User: The target is a bacterial spore coat protein: MSERAKVVAVVQARMSSERLPGKVLMPLAGRPALWHIIERLKRVSQIDEIIIATSDRTDDDPIEALVSWLNTPGVRLFRGSRDDVLSRFYLALAQTEAEVVVRITGDTPLICVEHLERMLTHLLQSDAIGVDGHFARTGLTLGFGSEAYRVSALVDAHLLAMRPEEREHVTLFIKERPRVYPVEYLKPDPALCSEFRLTMDYPEDYALLREIYDALYRPGDIVDCRRVLEWLHRRPDLVERNAHCLQRSAR

The starting nanobody is: EVQLVESGGGLVQAGGSLRLSCAASGFMVPLFSMGWYRQAPGKQRVVVASISYSGTTDYANSVKGRFTISRDNAKNTVYLQMNSLKPEDTAVYYCARIMKIGGGDYISWGQGTQVTVSS

A model of the two together, with the target as the first chain:
Amino acid sequence: MSERAKVVAVVQARMSSERLPGKVLMPLAGRPALWHIIERLKRVSQIDEIIIATSDRTDDDPIEALVSWLNTPGVRLFRGSRDDVLSRFYLALAQTEAEVVVRITGDTPLICVEHLERMLTHLLQSDAIGVDGHFARTGLTLGFGSEAYRVSALVDAHLLAMRPEEREHVTLFIKERPRVYPVEYLKPDPALCSEFRLTMDYPEDYALLREIYDALYRPGDIVDCRRVLEWLHRRPDLVERNAHCLQRSAR
Amino acid sequence: EVQLVESGGGLVQAGGSLRLSCAASGFMVPLFSMGWYRQAPGKQRVVVASISYSGTTDYANSVKGRFTISRDNAKNTVYLQMNSLKPEDTAVYYCARIMKIGGGDYISWGQGTQVTVSS
Repeated sequence: MSERAKVVAVVQARMSSERLPGKVLMPLAGRPALWHIIERLKRVSQIDEIIIATSDRTDDDPIEALVSWLNTPGVRLFRGSRDDVLSRFYLALAQTEAEVVVRITGDTPLICVEHLERMLTHLLQSDAIGVDGHFARTGLTLGFGSEAYRVSALVDAHLLAMRPEEREHVTLFIKERPRVYPVEYLKPDPALCSEFRLTMDYPEDYALLREIYDALYRPGDIVDCRRVLEWLHRRPDLVERNAHCLQRSAR
Repeated sequence: EVQLVESGGGLVQAGGSLRLSCAASGFMVPLFSMGWYRQAPGKQRVVVASISYSGTTDYANSVKGRFTISRDNAKNTVYLQMNSLKPEDTAVYYCARIMKIGGGDYISWGQGTQVTVSS
């Protein structure tokens, strides 16, 4: 029984967005933002399967259309509760033998593959329950981050979390209880750290990401996060465009 | 950038045919519902035909049996075949990408193409 731990990435995605309706399918260099997220995750060798977890509402049918169009082994759809995102994760994973889940949001078309690989290597080699690479605790550029957990902790969260915020924000129950669920905040390479806002929630964010993708994206490859930061340091005119946008806390 | 560019309009005699084309860029046509709308002089813009992401079509009663919406996903293009044209079909025709999210309709429009049907 020498099988290695199965790792599944679950991408939560919905068409609804208060500030940018339809954002997950808005084009970056001619392809939907969610398409780029999927292509980037496919570069992570530790990820065994990618599940796009969307709602069962007809609003989200275009997300199903994208997954069907891709028709790619190892990428599939799960549809569940719109608002109880934690249950959506739980039920999607219940169809798998995953021991580790990577949580990806639909607003990170520049997710950092390099840092995610380091996080997964660390998690798989340690007793940690989870590893978080988001900006708030690590300093990794906003929009590059992700998080990974032992599925057992997510099962606990699903069974025990009672607050709407814990149901919406998937990993909040776990992160608020560090003595029960030791989560590590892996220090990023300083070259991947910046003050730039590279997540996609406001129209100004999309305009910036579109400029980045138009300049740096090459078909058949993924945009390199180090090159993004090097390029943006020379483009304060672009960085300025979304500087006033506020990041919502979900801690 | 989302763009919809219509072509194929013009002047035609009653009973004739036209084929409108809508070249889409900046998004993938097969992921969305697409439609043709028209606006006659002094009238509101109204839906004429639609095709859902799954390929299901729907038509206004005034054009059923005469107009056919279709798409070519490989060319990222939507078509409206208009047969047995009548003077009442005279309008500016607009291609549209349609998103229904929550209680809101989010429609992206082309510039329009004029169709004029002479008696």

How does it sit?

Model: All structures here are computed, and every statement about binding rests on a prediction for the interface, with nothing measured. Numbering is sequential along each chain.

In the binder's CDR1 loop, Met28 lies against target Pro32 and Trp69, Leu31 against Ala65 and Leu66, and Phe32 against Leu25. In CDR2, Tyr53 rests on target Asp61 and Ala65, hydrogen-bonding to the aspartate. In CDR3, Ile101 covers target Met15, Ser16 and Pro21, the Gly102 backbone hydrogen-bonds to target Asp59, and Tyr106 also meets Pro21.

User: What does Y106S do?

Model: This mutant is predicted to bind more weakly. Serine loses the ring's contact with target Pro21, and a new contact between binder Leu31 and target Leu25 apparently cannot compensate.

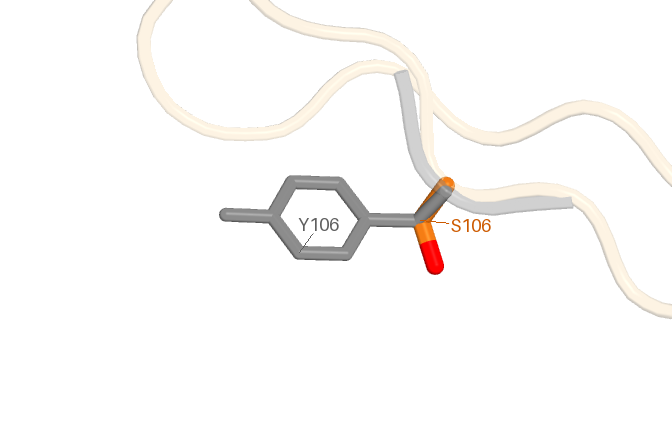
Y106S, with the old side chain gray and the new orange; target residues, blue in close-ups, are too distant to appear. Only one of the repeated predictions is pictured each time, with dashes for its possible hydrogen bonds; some don't hold up in repeat predictions, and the text doesn't count them.

User: And G26P?

Model: Predicted affinity rises, so this becomes the parent sequence, the basis for further changes. Glycine only grazes target Pro27, whereas proline settles against it, adding nonpolar contact and perhaps stiffening CDR1.

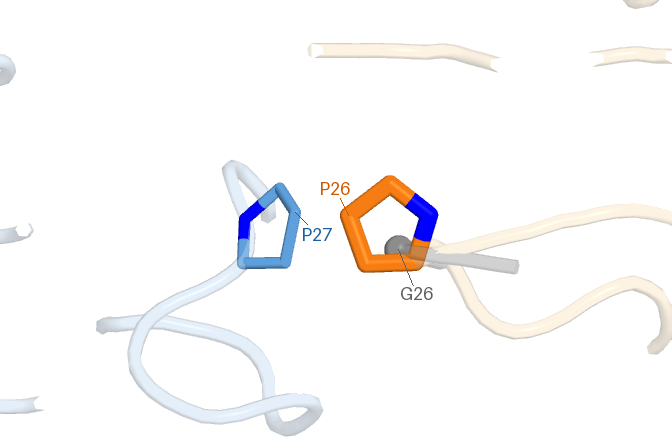
G26P beside target Pro27.

User: What about L31F with Y53R?

Model: The mutant is far less likely to bind, by the model. No reliable pose emerges, so its contacts are unknown. Phenylalanine may crowd target Ala65 and Leu66, or arginine may fit poorly by Asp61 and Ala65, but neither change is isolated.

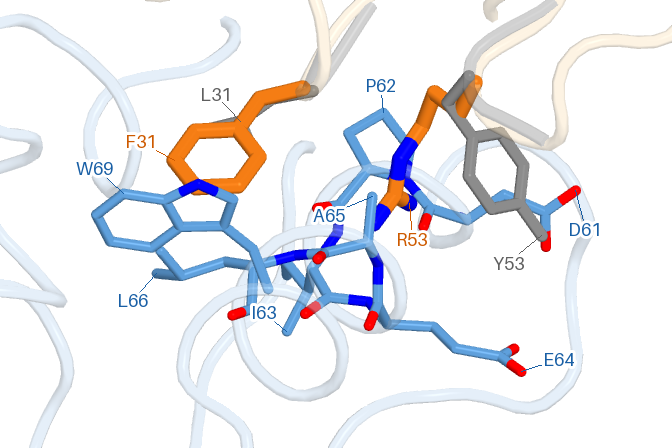
L31F and Y53R overlaid on the earlier pose, near target Asp61, Ala65 and Leu66.

User: M28V with I101T?

Model: Predicted affinity falls sharply, and the binder cannot be placed with confidence. Valine may be too short to reach target Pro32 and Trp69, while threonine brings a hydroxyl to the largely nonpolar patch around Met15 and Pro21. Either could be responsible.

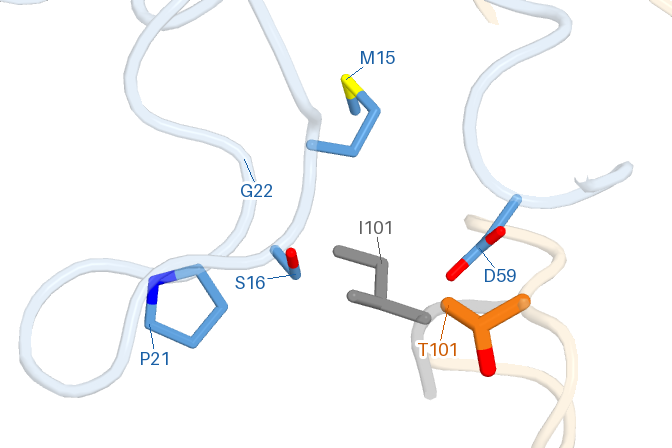
I101T overlaid on the earlier pose, near target Met15, Ser16 and Pro21.

User: How does G102E fare?

Model: Predicted affinity is about unchanged, and the parent sequence stays. Glutamate keeps the backbone bond to target Asp59 and forms a salt bridge with Arg82. Its negative charge also sits near Asp59, which may cancel the benefit.

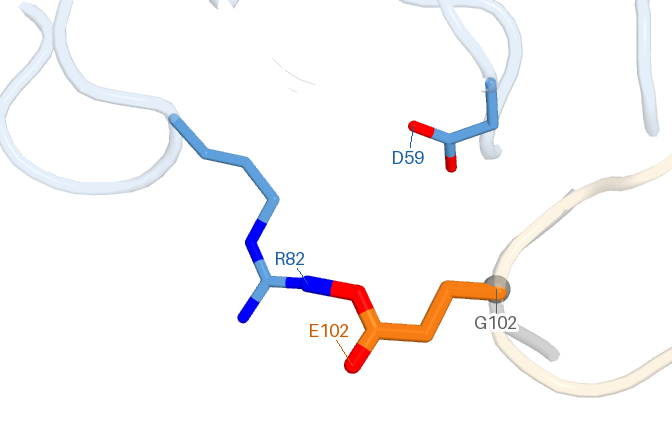
G102E with target Asp59 and Arg82.

User: Y53M?

Model: The predicted effect is negative. Methionine stays on target Asp61 but trades Ala65 for Pro62. A flexible chain might settle less well on this helix, though the contacts give no clear reason.

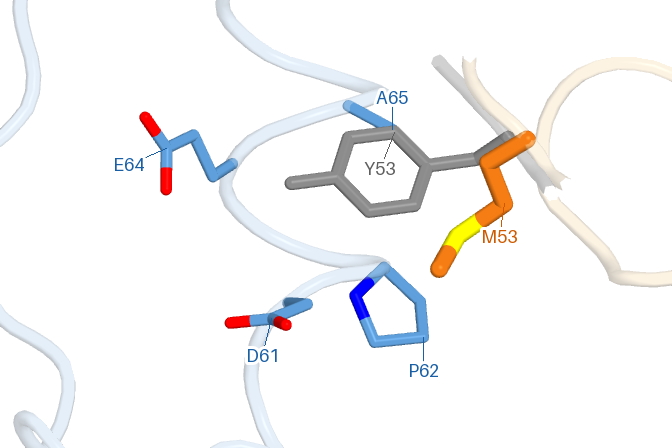
Y53M near target Asp61, Pro62 and Ala65.

User: What happens with M28L?

Model: It is predicted to bind about as tightly, and is not kept. Leucine holds target Pro32 but loses Trp69, so a similarly sized nonpolar side chain seems tolerated.

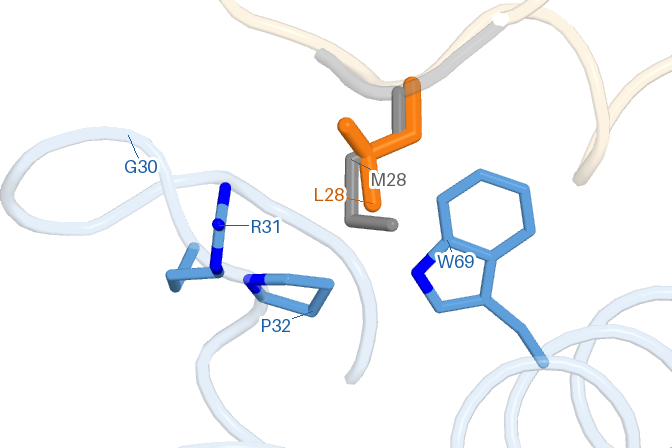
M28L near target Pro32 and Trp69.

User: And M28F?

Model: Predicted affinity decreases greatly. Phenylalanine keeps target Trp69 but loses Pro32. Set beside leucine, this suggests that Pro32 is the more important partner, or that a rigid ring fits badly here.

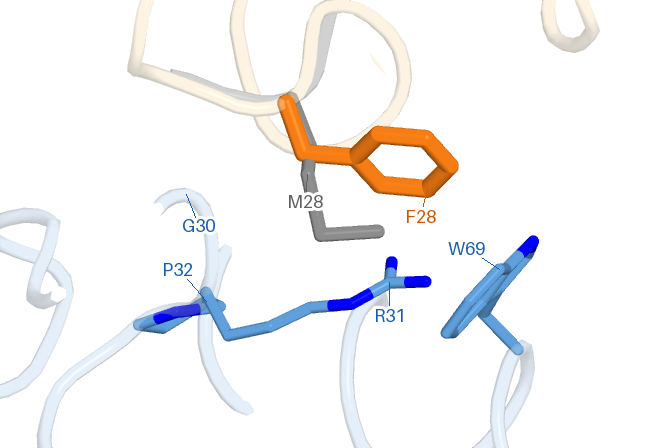
M28F near target Pro32 and Trp69.

User: L31I together with Y53F?

Model: By the model, this mutant is less likely to bind. Isoleucine retains target Ala65 and Leu66 and adds Leu25, while phenylalanine retains Asp61 and Ala65. These contacts don't explain the decline, and the altered branching cannot be separated from the missing hydroxyl.

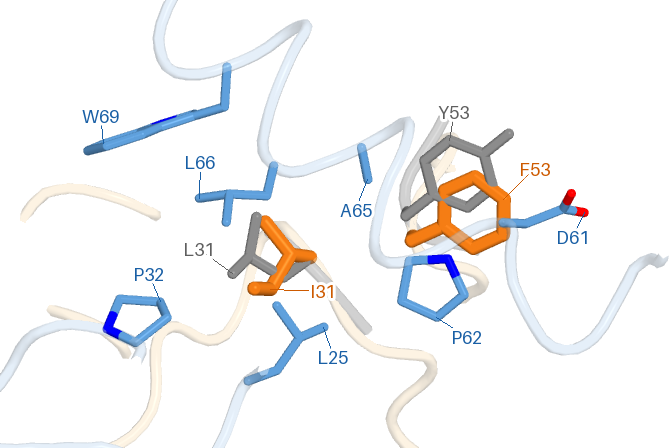
L31I and Y53F with target Leu25, Asp61, Ala65 and Leu66.

User: What about Y53I?

Model: Predicted affinity increases, and Ile53 joins Pro26 in the parent sequence. Isoleucine touches target Asp61 and Pro62, leaving Ala65. Methionine has the same partners with the opposite outcome, so the difference may lie in isoleucine's compact shape.

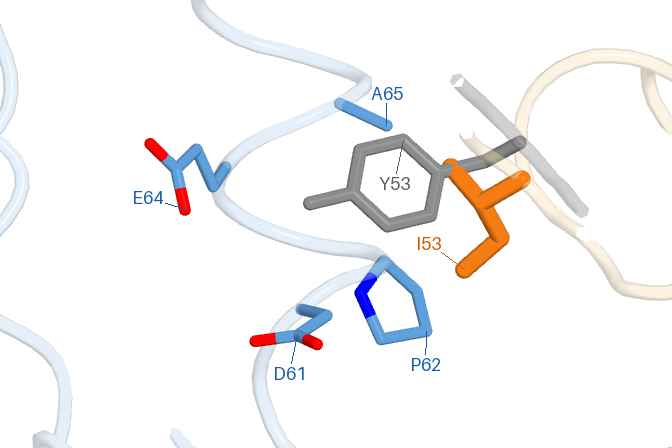
Y53I near target Asp61, Pro62 and Ala65.

User: G102E with G104K?

Model: The pair is predicted to bind more tightly, and both changes carry forward. Glu102 keeps the backbone bond to target Asp59, rests against Ser16 and forms a salt bridge with Arg82. Lys104, like the glycine it replaces, makes no lasting target contact. Since G102E alone is neutral in an earlier parent sequence, lysine may help through loop shape or charge balance, but position 53 also differs now.

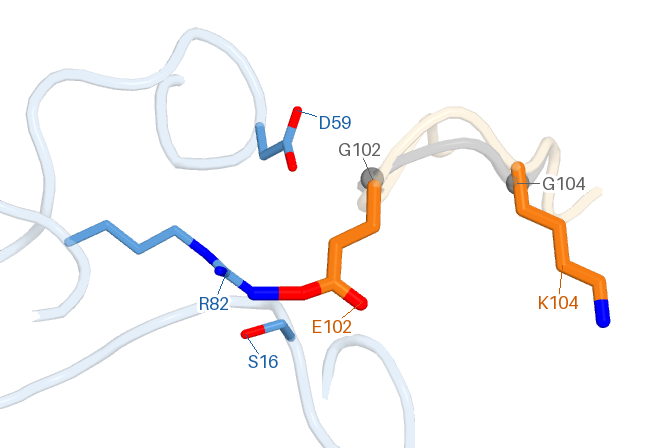
G102E and G104K with target Ser16, Asp59 and Arg82.

User: How about P26V?

Model: The predicted effect is neutral, so proline stays. Valine only brushes target Pro27, which suggests that close contact there is not the whole story. Both residues may help by being less flexible than glycine.

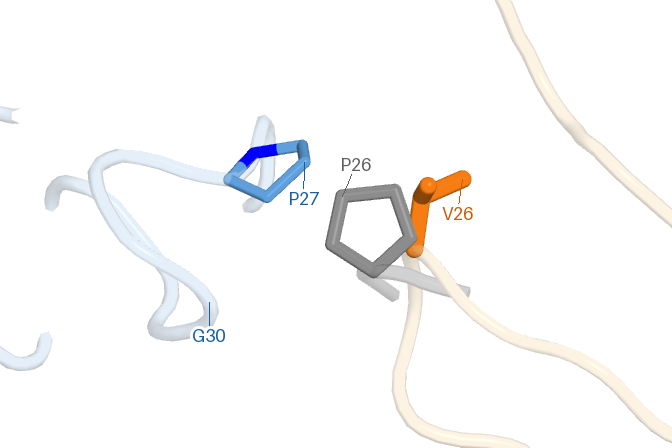
P26V near target Pro27 and Gly30.

User: F32T with Y106T?

Model: This mutant is predicted to bind much more weakly. The small threonines lose the rings' contacts with target Leu25 and Pro21, respectively. Binder Met28 also leaves target Pro32, although binder Pro26 gains target Gly30. The loss at 106 echoes Y106S, but the share due to F32T is unknown.

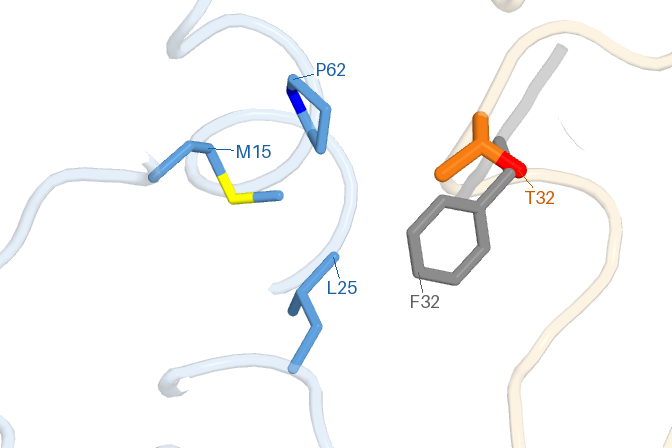
F32T with target Met15, Leu25 and Pro62.

User: F27H with E102D?

Model: Predicted affinity holds roughly level, and neither change is kept. Phe27 skims target Pro27, whereas histidine lies against Trp69. Aspartate keeps the bonds to target Asp59 and Arg82, but loses Ser16 and puts its charge near Asp59. Elsewhere, binder Pro26 gains target Gly30, while binder Met28 loses Pro32 and Trp69, and binder Leu31 loses Leu25. Gains may offset losses, so even the Pro32 contact seems dispensable in some settings.

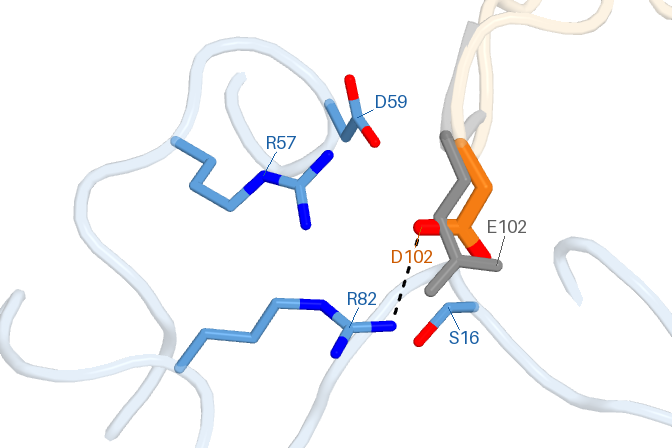
E102D with target Ser16, Asp59 and Arg82.

User: And M28L with I53S?

Model: The predicted effect is positive, and both enter the parent sequence. Leucine here keeps both target Pro32 and Trp69. Serine gives up isoleucine's contact with Asp61 and Pro62, only lightly touching Asp61 and Ala65. A small polar residue may let the binder settle more easily, but neither change is tested alone in this background.

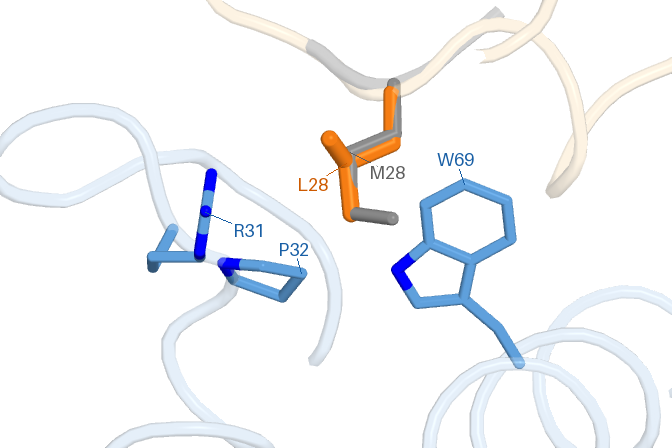
M28L with target Arg31, Pro32 and Trp69.

User: Which design ranks highest, and what does this target want?

Model: The best overall is: EVQLVESGGGLVQAGGSLRLSCAASPFLVPLFSMGWYRQAPGKQRVVVASISSSGTTDYANSVKGRFTISRDNAKNTVYLQMNSLKPEDTAVYYCARIMKIEGKDYISWGQGTQVTVSS

It carries G26P, M28L, Y53S, G102E and G104K, and is predicted to bind far more tightly than the start. Its confidently modelled interface also includes a salt bridge from framework Glu1 to target Arg210.

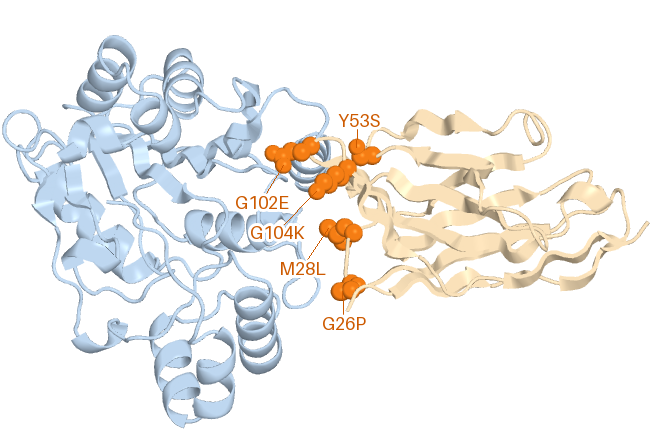
The whole complex, target pale blue and binder pale orange, with side chains that differ from the start as orange spheres.

The predictions favor a mostly nonpolar interface. In CDR1, that means proline or valine at 26 near target Pro27, leucine or methionine at 28 against Pro32 and Trp69, leucine at 31 against Leu25, Ala65 and Leu66, and phenylalanine at 32 on Leu25. In CDR3, it means isoleucine at 101 over target Met15, Ser16 and Pro21, and tyrosine at 106 on Pro21. The evidence for 31, 32 and 101 comes only from contacts and paired changes.

Around that core, they favor an acidic residue at 102 facing target Arg82, together with lysine at 104. Position 53 suits isoleucine, or serine alongside binder Leu28. They disfavor phenylalanine at 28, methionine at 53, and replacing the large contact residues at 32, 101 and 106 with small polar ones.